# Designing a minibinder against TrpR, YerC/YecD

The target is the bacterial protein TrpR, YerC/YecD.

Target sequence: MDWNTKENRQLIAGILKLENADEAKRFLRDLMTPQEIKEFANRFEAASLLSSDMQYNYIIEKTGLSSATIARIAKWLYGSLGGYRLILARLSNPIANHHHNHPKLRKGLSLS

Starting binder sequence: SKEEAIEILEELAKIMGGDGKGYVIIAKDFIEDGMSKEHGEDLLSEYEEFGKENPDKPEVQELIRVFKEAINQ

The two are predicted to dock like this:
């Protein structure tokens, strides 16, 4: 990805000009198809579930995403440039109590 | 065996650098949770692409080897 192209810089600048939920909904609606919005919302939900140490098979069930897609989301979430981790940290409660005792929690290794 | 694969993956997670650690953890989850062959082949395809991007990283090649063996049993 070359973030320095005029088109890519313009897209990022547009995103940074969004000021509220109404503007975000309008921009996403105009920019993407309903299927694209649903897919990207499911990807972000998968990132949230992974960051809460939910089991892989539960995440497939909840999001309908492919195994490869969930693995890529886990890669990015744990990776050094982690945009998912950045935004989820800003949105999430530091204590995820409702997931702590969930029967679908991952056993052993943690992504978080 | 699955137990042996899980032990190797746990050790790989300790040494796997940044971008690969999430892949190792998902591989372990998949093996522990019981595997559909279709999901395993889908994951293996993703891991093989990662291996092509990292041909000089033995820990990535070991992930692929261990996972490929586990899904073919």

All structures and binding outcomes here are computed predictions, not experimental measurements.

## Step 1

What happens when the starting binder, our initial template, takes the substitutions Ile25 to Leu and Phe50 to Tyr?

Predicted binding is about the same, so the template stays. In helix 2, Leu25 keeps target Leu109 but loses Arg106 and Leu111, while Tyr50 in helix 3 sits closer against target Lys75. These changes may offset each other.

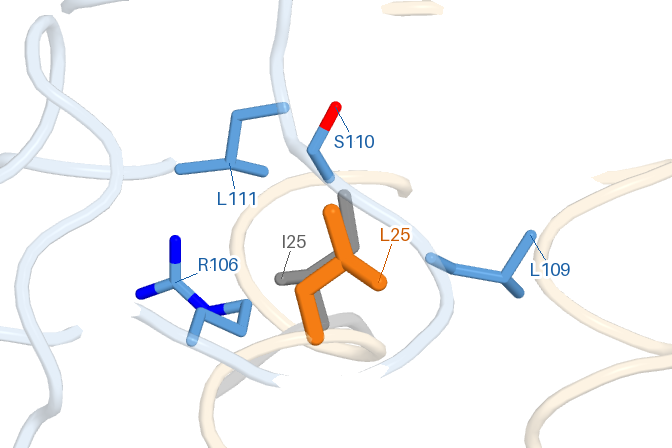
Ile25 to Leu near target Arg106, Leu109 and Leu111, with the old side chain gray, the new one orange and target residues blue. Throughout, dashed lines are the polar contacts of just the one model drawn; the text counts only contacts that most of the models share.

## Step 2

How does the binder fare with Tyr23 to Leu, Phe30 to Gly, Asp33 to Glu and Glu46 to Val?

It outperforms the template in silico and replaces it. The longer Glu33 reaches target Gln55 and hydrogen-bonds to the backbone of Tyr56 and Asn57, perhaps using room vacated by Phe30. Leu23 preserves contact with target Ala71 and Lys75, and Val46 trades a salt bridge with target Arg72 for packing. No substitution can be credited alone.

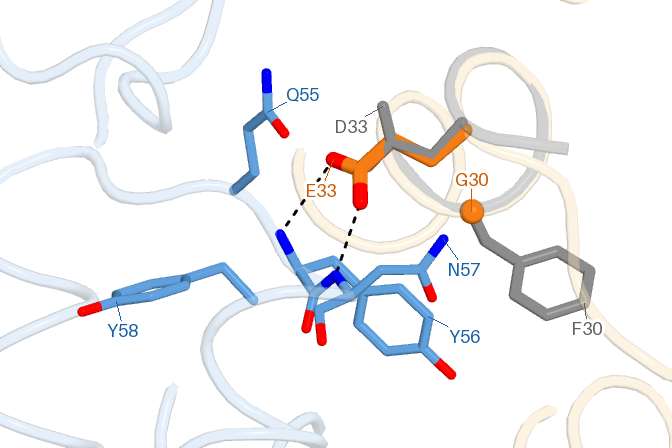
Asp33 to Glu and Phe30 to Gly beside target Gln55, Tyr56 and Asn57.

## Step 3

What follows from Gly22 to Trp with Leu23 to Glu?

Predicted binding is far weaker, with no reliable placement of the binder. Gly22 grazes target Ala74, Tyr78 and Leu111, where tryptophan may not fit. Glu23 also brings charge to a nonpolar contact with target Ala71.

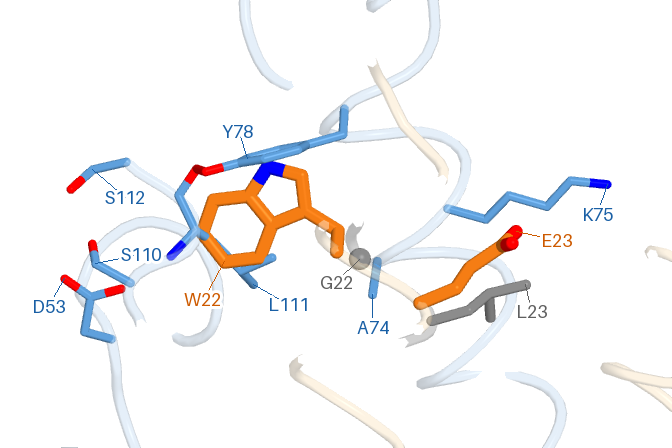
Leu23 to Glu and Gly22 to Trp, overlaid on the earlier pose near target Ala74, Lys75 and Tyr78.

## Step 4

What does His39 to Phe do in helix 3?

The variant underperforms in silico. Position 39 loses its backbone hydrogen bond to target Ser67, and Glu33 loses its hold on target Tyr56. The larger, nonpolar ring may nudge the binder out of place.

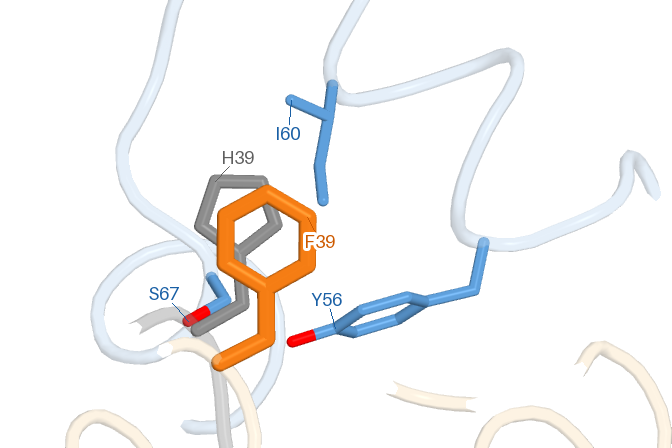
His39 to Phe near target Tyr56, Ile60 and Ser67.

## Step 5

What comes of Asp19 to Tyr, Gly34 to Ser, Asp42 to Tyr and Glu53 to Asp?

Predicted binding is much weaker, and the pose is uncertain. Losing Asp42 is a plausible cause, since tyrosine is poorly shaped to copy its hydrogen bonds to target Ser67 and Ala68. The other substitutions disturb residues meeting target Lys75 and Asn57, so they may contribute.

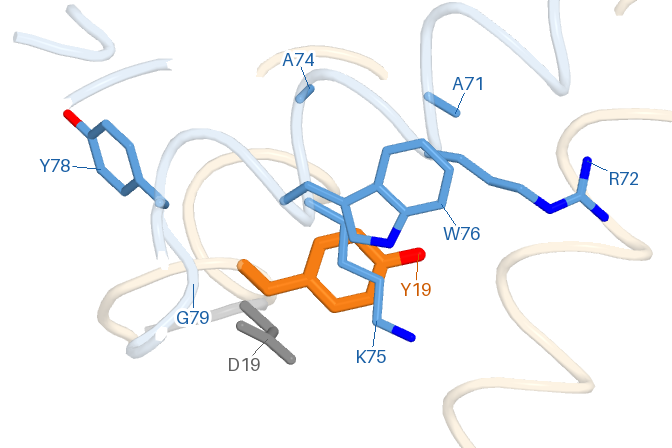
Asp19 to Tyr, overlaid on the earlier pose near target Lys75, Tyr78 and Gly79.

## Step 6

How do Gly22 to Leu, Glu32 to Val, Glu33 to Arg and Glu53 to Ser affect binding?

The design badly underperforms in silico, yielding no dependable complex. Arg33 cannot accept hydrogen bonds from the target backbone as glutamate can, and Ser53 gives up a salt bridge to target Lys75. Leu22 may also crowd the interface.

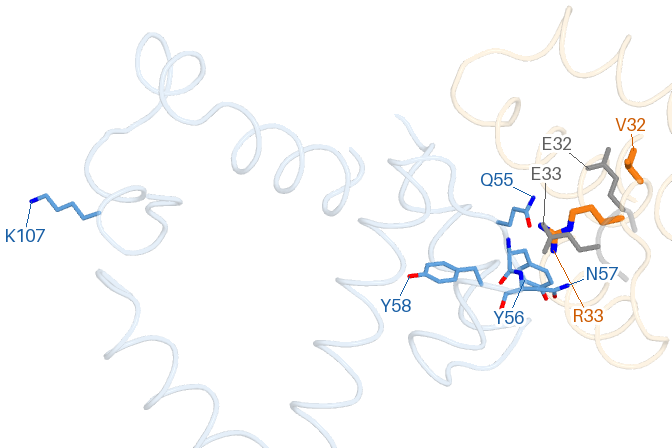
Glu33 to Arg and Glu32 to Val near target Tyr56, Asn57 and Lys107.

## Step 7

What is the effect of Ile26 to Phe in helix 2?

This substitution alone makes predicted binding far weaker and leaves the pose unresolved. Ile26 nestles among target Tyr56, Ala71 and Ala74, a nonpolar site that seems too tight for a rigid ring.

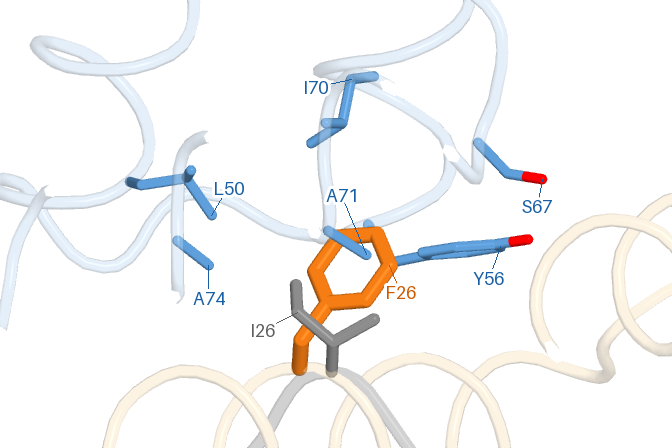
Ile26 to Phe among target Tyr56, Ile70, Ala71 and Ala74.

## Step 8

What results from Asp29 to Gln with Val46 to Glu?

Predicted binding is weaker. Glu46 regains its salt bridge to target Arg72, but neutral Gln29 loses the one to target Arg106, and Ile25 leaves target Arg106 and Leu109. The two salt bridges may not be equally valuable.

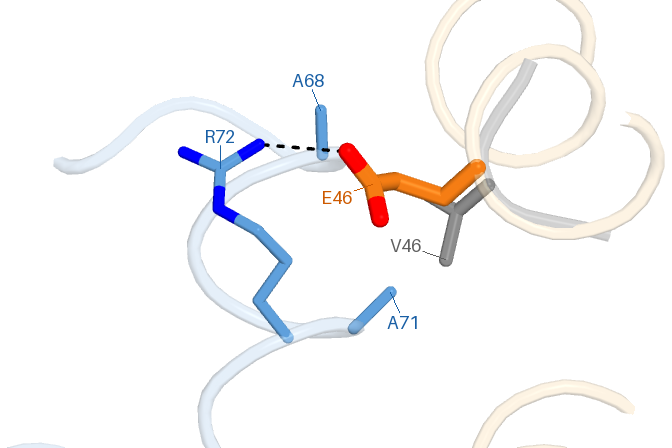
Val46 to Glu beside target Ala68, Ala71 and Arg72.

## Step 9

How does Asp19 to Glu combined with His39 to Asp perform?

Predicted binding is stronger, and both substitutions enter the template. Glu19 keeps target Lys75 and extends to Gly79. Asp39 retains the backbone hydrogen bond to target Ser67 and fits against that residue, near a helix start where negative charge is often welcome. Either change could explain the gain.

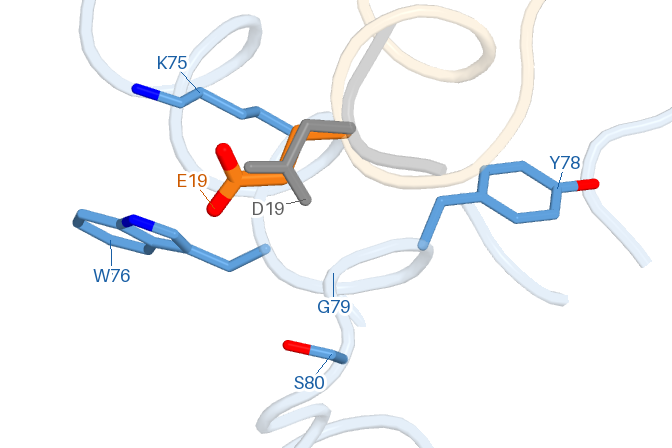
Asp19 to Glu near target Lys75 and Gly79.

## Step 10

What about Leu23 to Tyr, Ile26 to Val, Glu32 to Lys and Asp39 to Asn?

Together they underperform in silico. The shorter Val26 no longer reaches target Ala74, Asn39 loses the backbone hydrogen bond to target Ser67, and Ile25 separates from the target loop holding Leu109. Tyr23 keeps leucine's partners, while Lys32 makes no lasting contact.

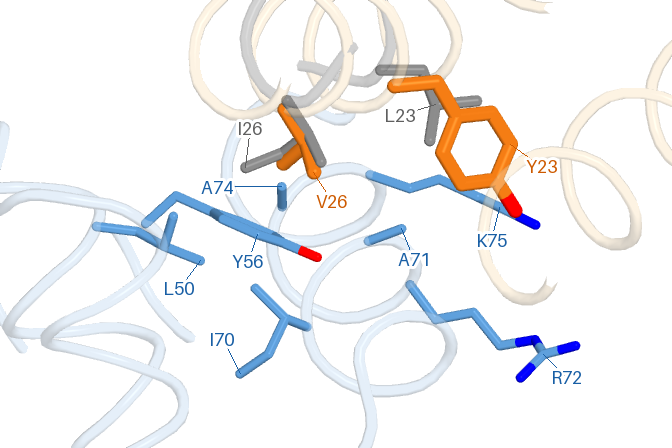
Ile26 to Val and Leu23 to Tyr near target Tyr56, Ala71, Ala74 and Lys75.

## Step 11

What does Asp29 to Gln do by itself?

It leaves predicted binding weaker. Gln29 hydrogen-bonds to the backbone of target Tyr56 but forfeits the Arg106 salt bridge, and Ile25 loses target Arg106, Leu109 and Leu111. As step 8 hinted, the charge pair may hold this target loop against helix 2.

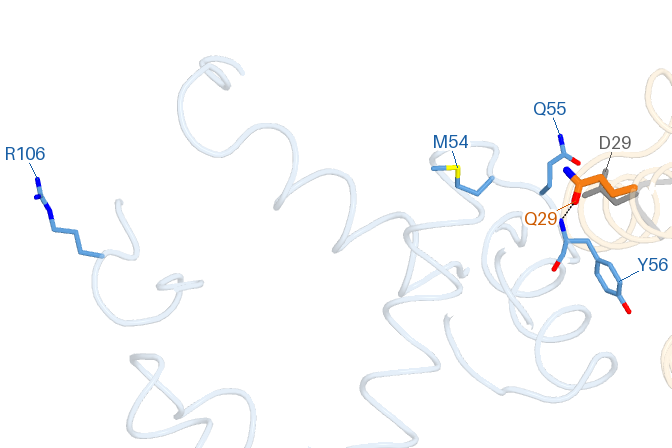
Asp29 to Gln near target Tyr56 and Arg106.

## Step 12

How does the binder respond to Lys28 to Asn?

Predicted binding is essentially unchanged, and the template keeps lysine. Asn28 still rests against target Leu109 but drops the hydrogen bond to the Lys107 backbone, which therefore seems dispensable.

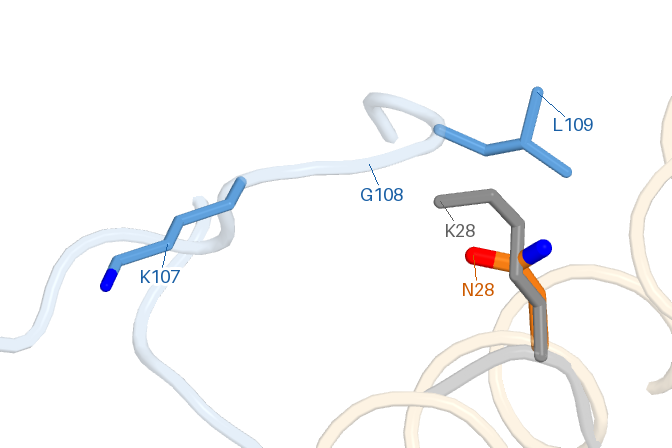
Lys28 to Asn beside target Lys107 and Leu109.

## Step 13

What changes with Leu43 to Met in helix 3?

The variant outperforms the template in silico and takes its place. Met43 keeps target Tyr56 and Ser67, reaches Ala71 and adds a backbone hydrogen bond to Ser67. Binder Ile26 also gains target Ile70. The flexible, unbranched side chain probably lets the core settle more snugly, outweighing some contacts lost elsewhere.

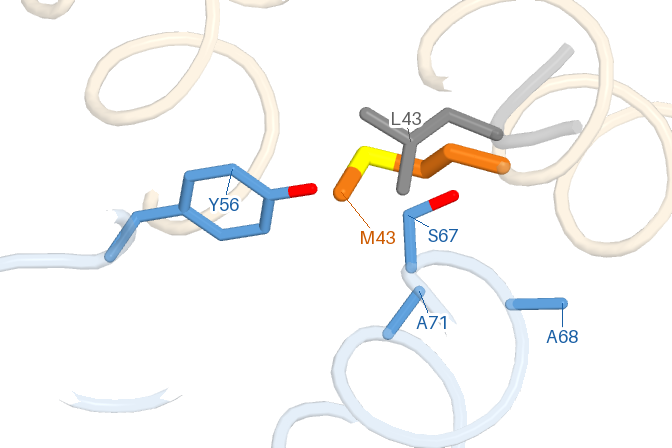
Leu43 to Met among target Tyr56, Ser67 and Ala71.

## Step 14

Where do Leu23 to Pro, Ile25 to His, Asp29 to Ser and Asp39 to His lead?

Predicted binding is far weaker, and the binder shifts. Pro23 and Ile26 lose target Ala71, His25 moves to target Asp53 and Met54, and Ser29 lacks the salt bridge to target Arg106. Proline may also distort helix 2. New hydrogen bonds apparently fail to compensate.

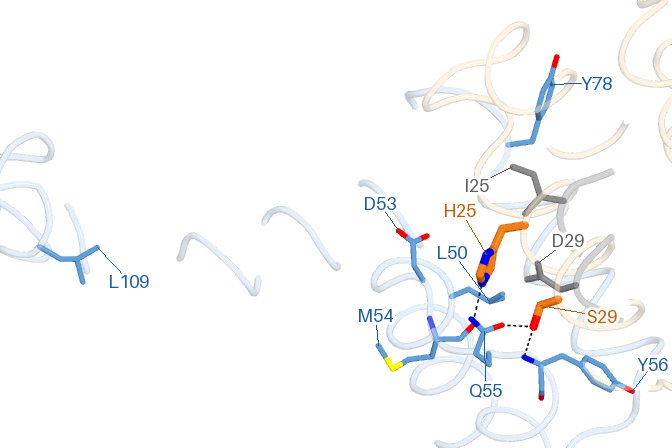
Ile25 to His and Asp29 to Ser near target Asp53, Met54, Gln55 and Tyr56.

## Step 15

What is the outcome of Glu7 to Arg, Met35 to Gln, Met43 to Leu and Val46 to Glu?

This set underperforms in silico. Glu46 forms salt bridges with target Arg72 and Lys75, but positions 26, 43 and 46 all lose target Ala71, and Gln35 loosens from target Tyr56. Position 7 stays clear of the target. Central packing seems worth more than the added charge pairs.

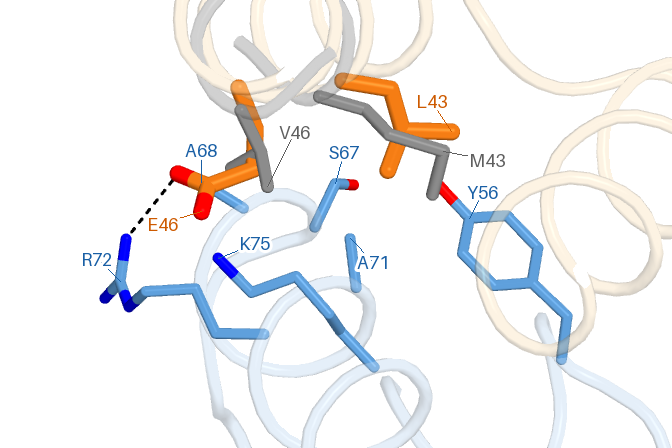
Met43 to Leu and Val46 to Glu near target Ala71, Arg72 and Lys75.

## Step 16

What do Gly30 to Phe and Asp42 to Glu produce?

The pair gives weaker predicted binding. Glu42 keeps a hydrogen bond to the backbone of target Ser67 but loses those to its side chain and to Ala68, suggesting that glutamate is too long. Phe30 finds no stable partner, and Ile26 loses target Tyr56 and Ile70.

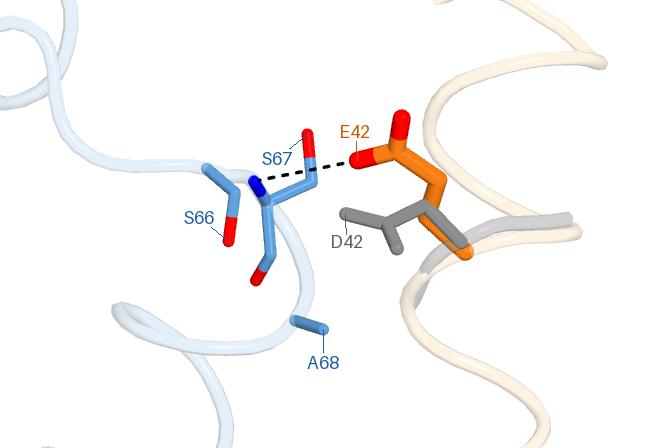
Asp42 to Glu beside target Ser66, Ser67 and Ala68.

## Step 17

How do Leu23 to Phe, Ile26 to Val, Asp29 to Ile and Asp42 to Glu compare with the template?

They underperform by a wide margin in silico. Phe23 keeps its neighbors, but Val26 loses target Tyr56 and Ile70, Ile29 cannot form a salt bridge with target Arg106, and Glu42 again loses target Ala68. These losses probably add up.

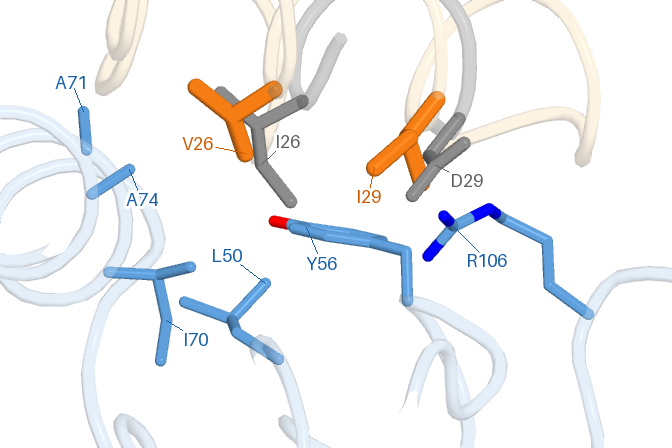
Ile26 to Val and Asp29 to Ile near target Tyr56, Ile70 and Arg106.

## Step 18

What happens with Ala13 to Ile, Glu19 to Gln, Gly22 to Ser and Ile25 to Met?

Predicted binding is much weaker, with no trustworthy arrangement to inspect. Ile13 and Met25 alter the surface facing target Leu109, and Gln19 removes a charge beside target Lys75. Even serine may crowd position 22, though the cause is not isolated.

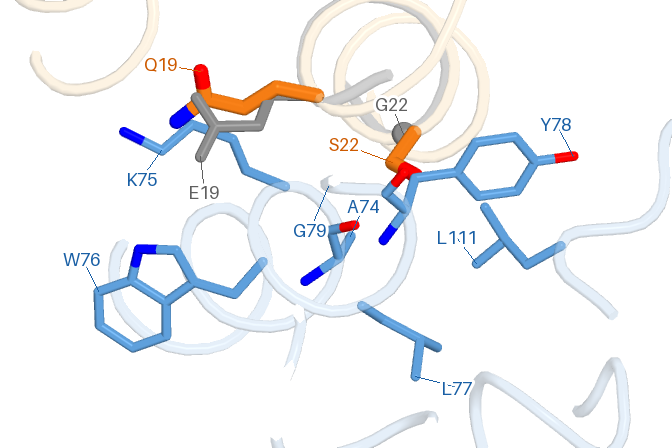
Glu19 to Gln and Gly22 to Ser, overlaid on the earlier pose near target Ala74, Lys75 and Tyr78.

## The resulting design

The best design is the template from step 13, which carries the substitutions of steps 2, 9 and 13. Its predicted binding is far stronger than the starting binder's, and its interface is modelled with confidence.

Final binder sequence: SKEEAIEILEELAKIMGGEGKGLVIIAKDGIEEGMSKEDGEDMLSVYEEFGKENPDKPEVQELIRVFKEAINQ

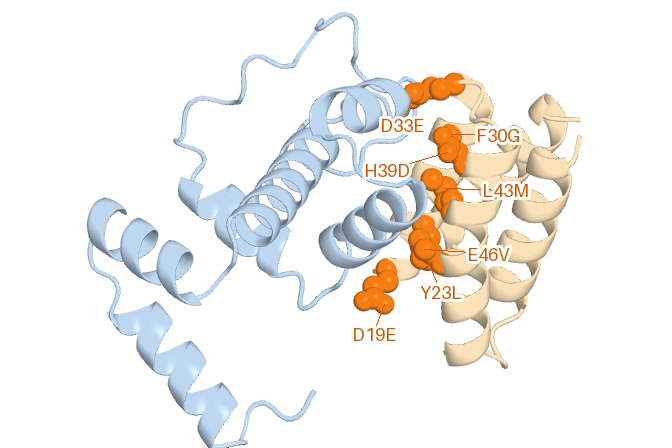
The final complex, with the target pale blue, the binder pale orange and side chains that differ from the start as orange spheres.

## What this target wants

The predictions favor a fitted nonpolar core, with binder Ile26 and Met43 against target Tyr56 and Ala71, flanked by Leu23 and Val46. Binder Ile25 covers target Leu109 and Leu111.

Around that core, they favor well-placed acids on the binder: Asp29 pairing with target Arg106, Glu33 at the backbone of target Tyr56 and Asn57, and Asp42 at target Ser67 and Ala68. Glu19 and Asp39 are supported as a pair, while position 28 tolerates asparagine.

The clearest things to avoid are phenylalanine at binder positions 26 or 39 and loss of the charge at 29. Replacing Gly22, shortening Ile26 and enlarging Asp42 also look unfavorable in the predictions, though each is seen only alongside other substitutions.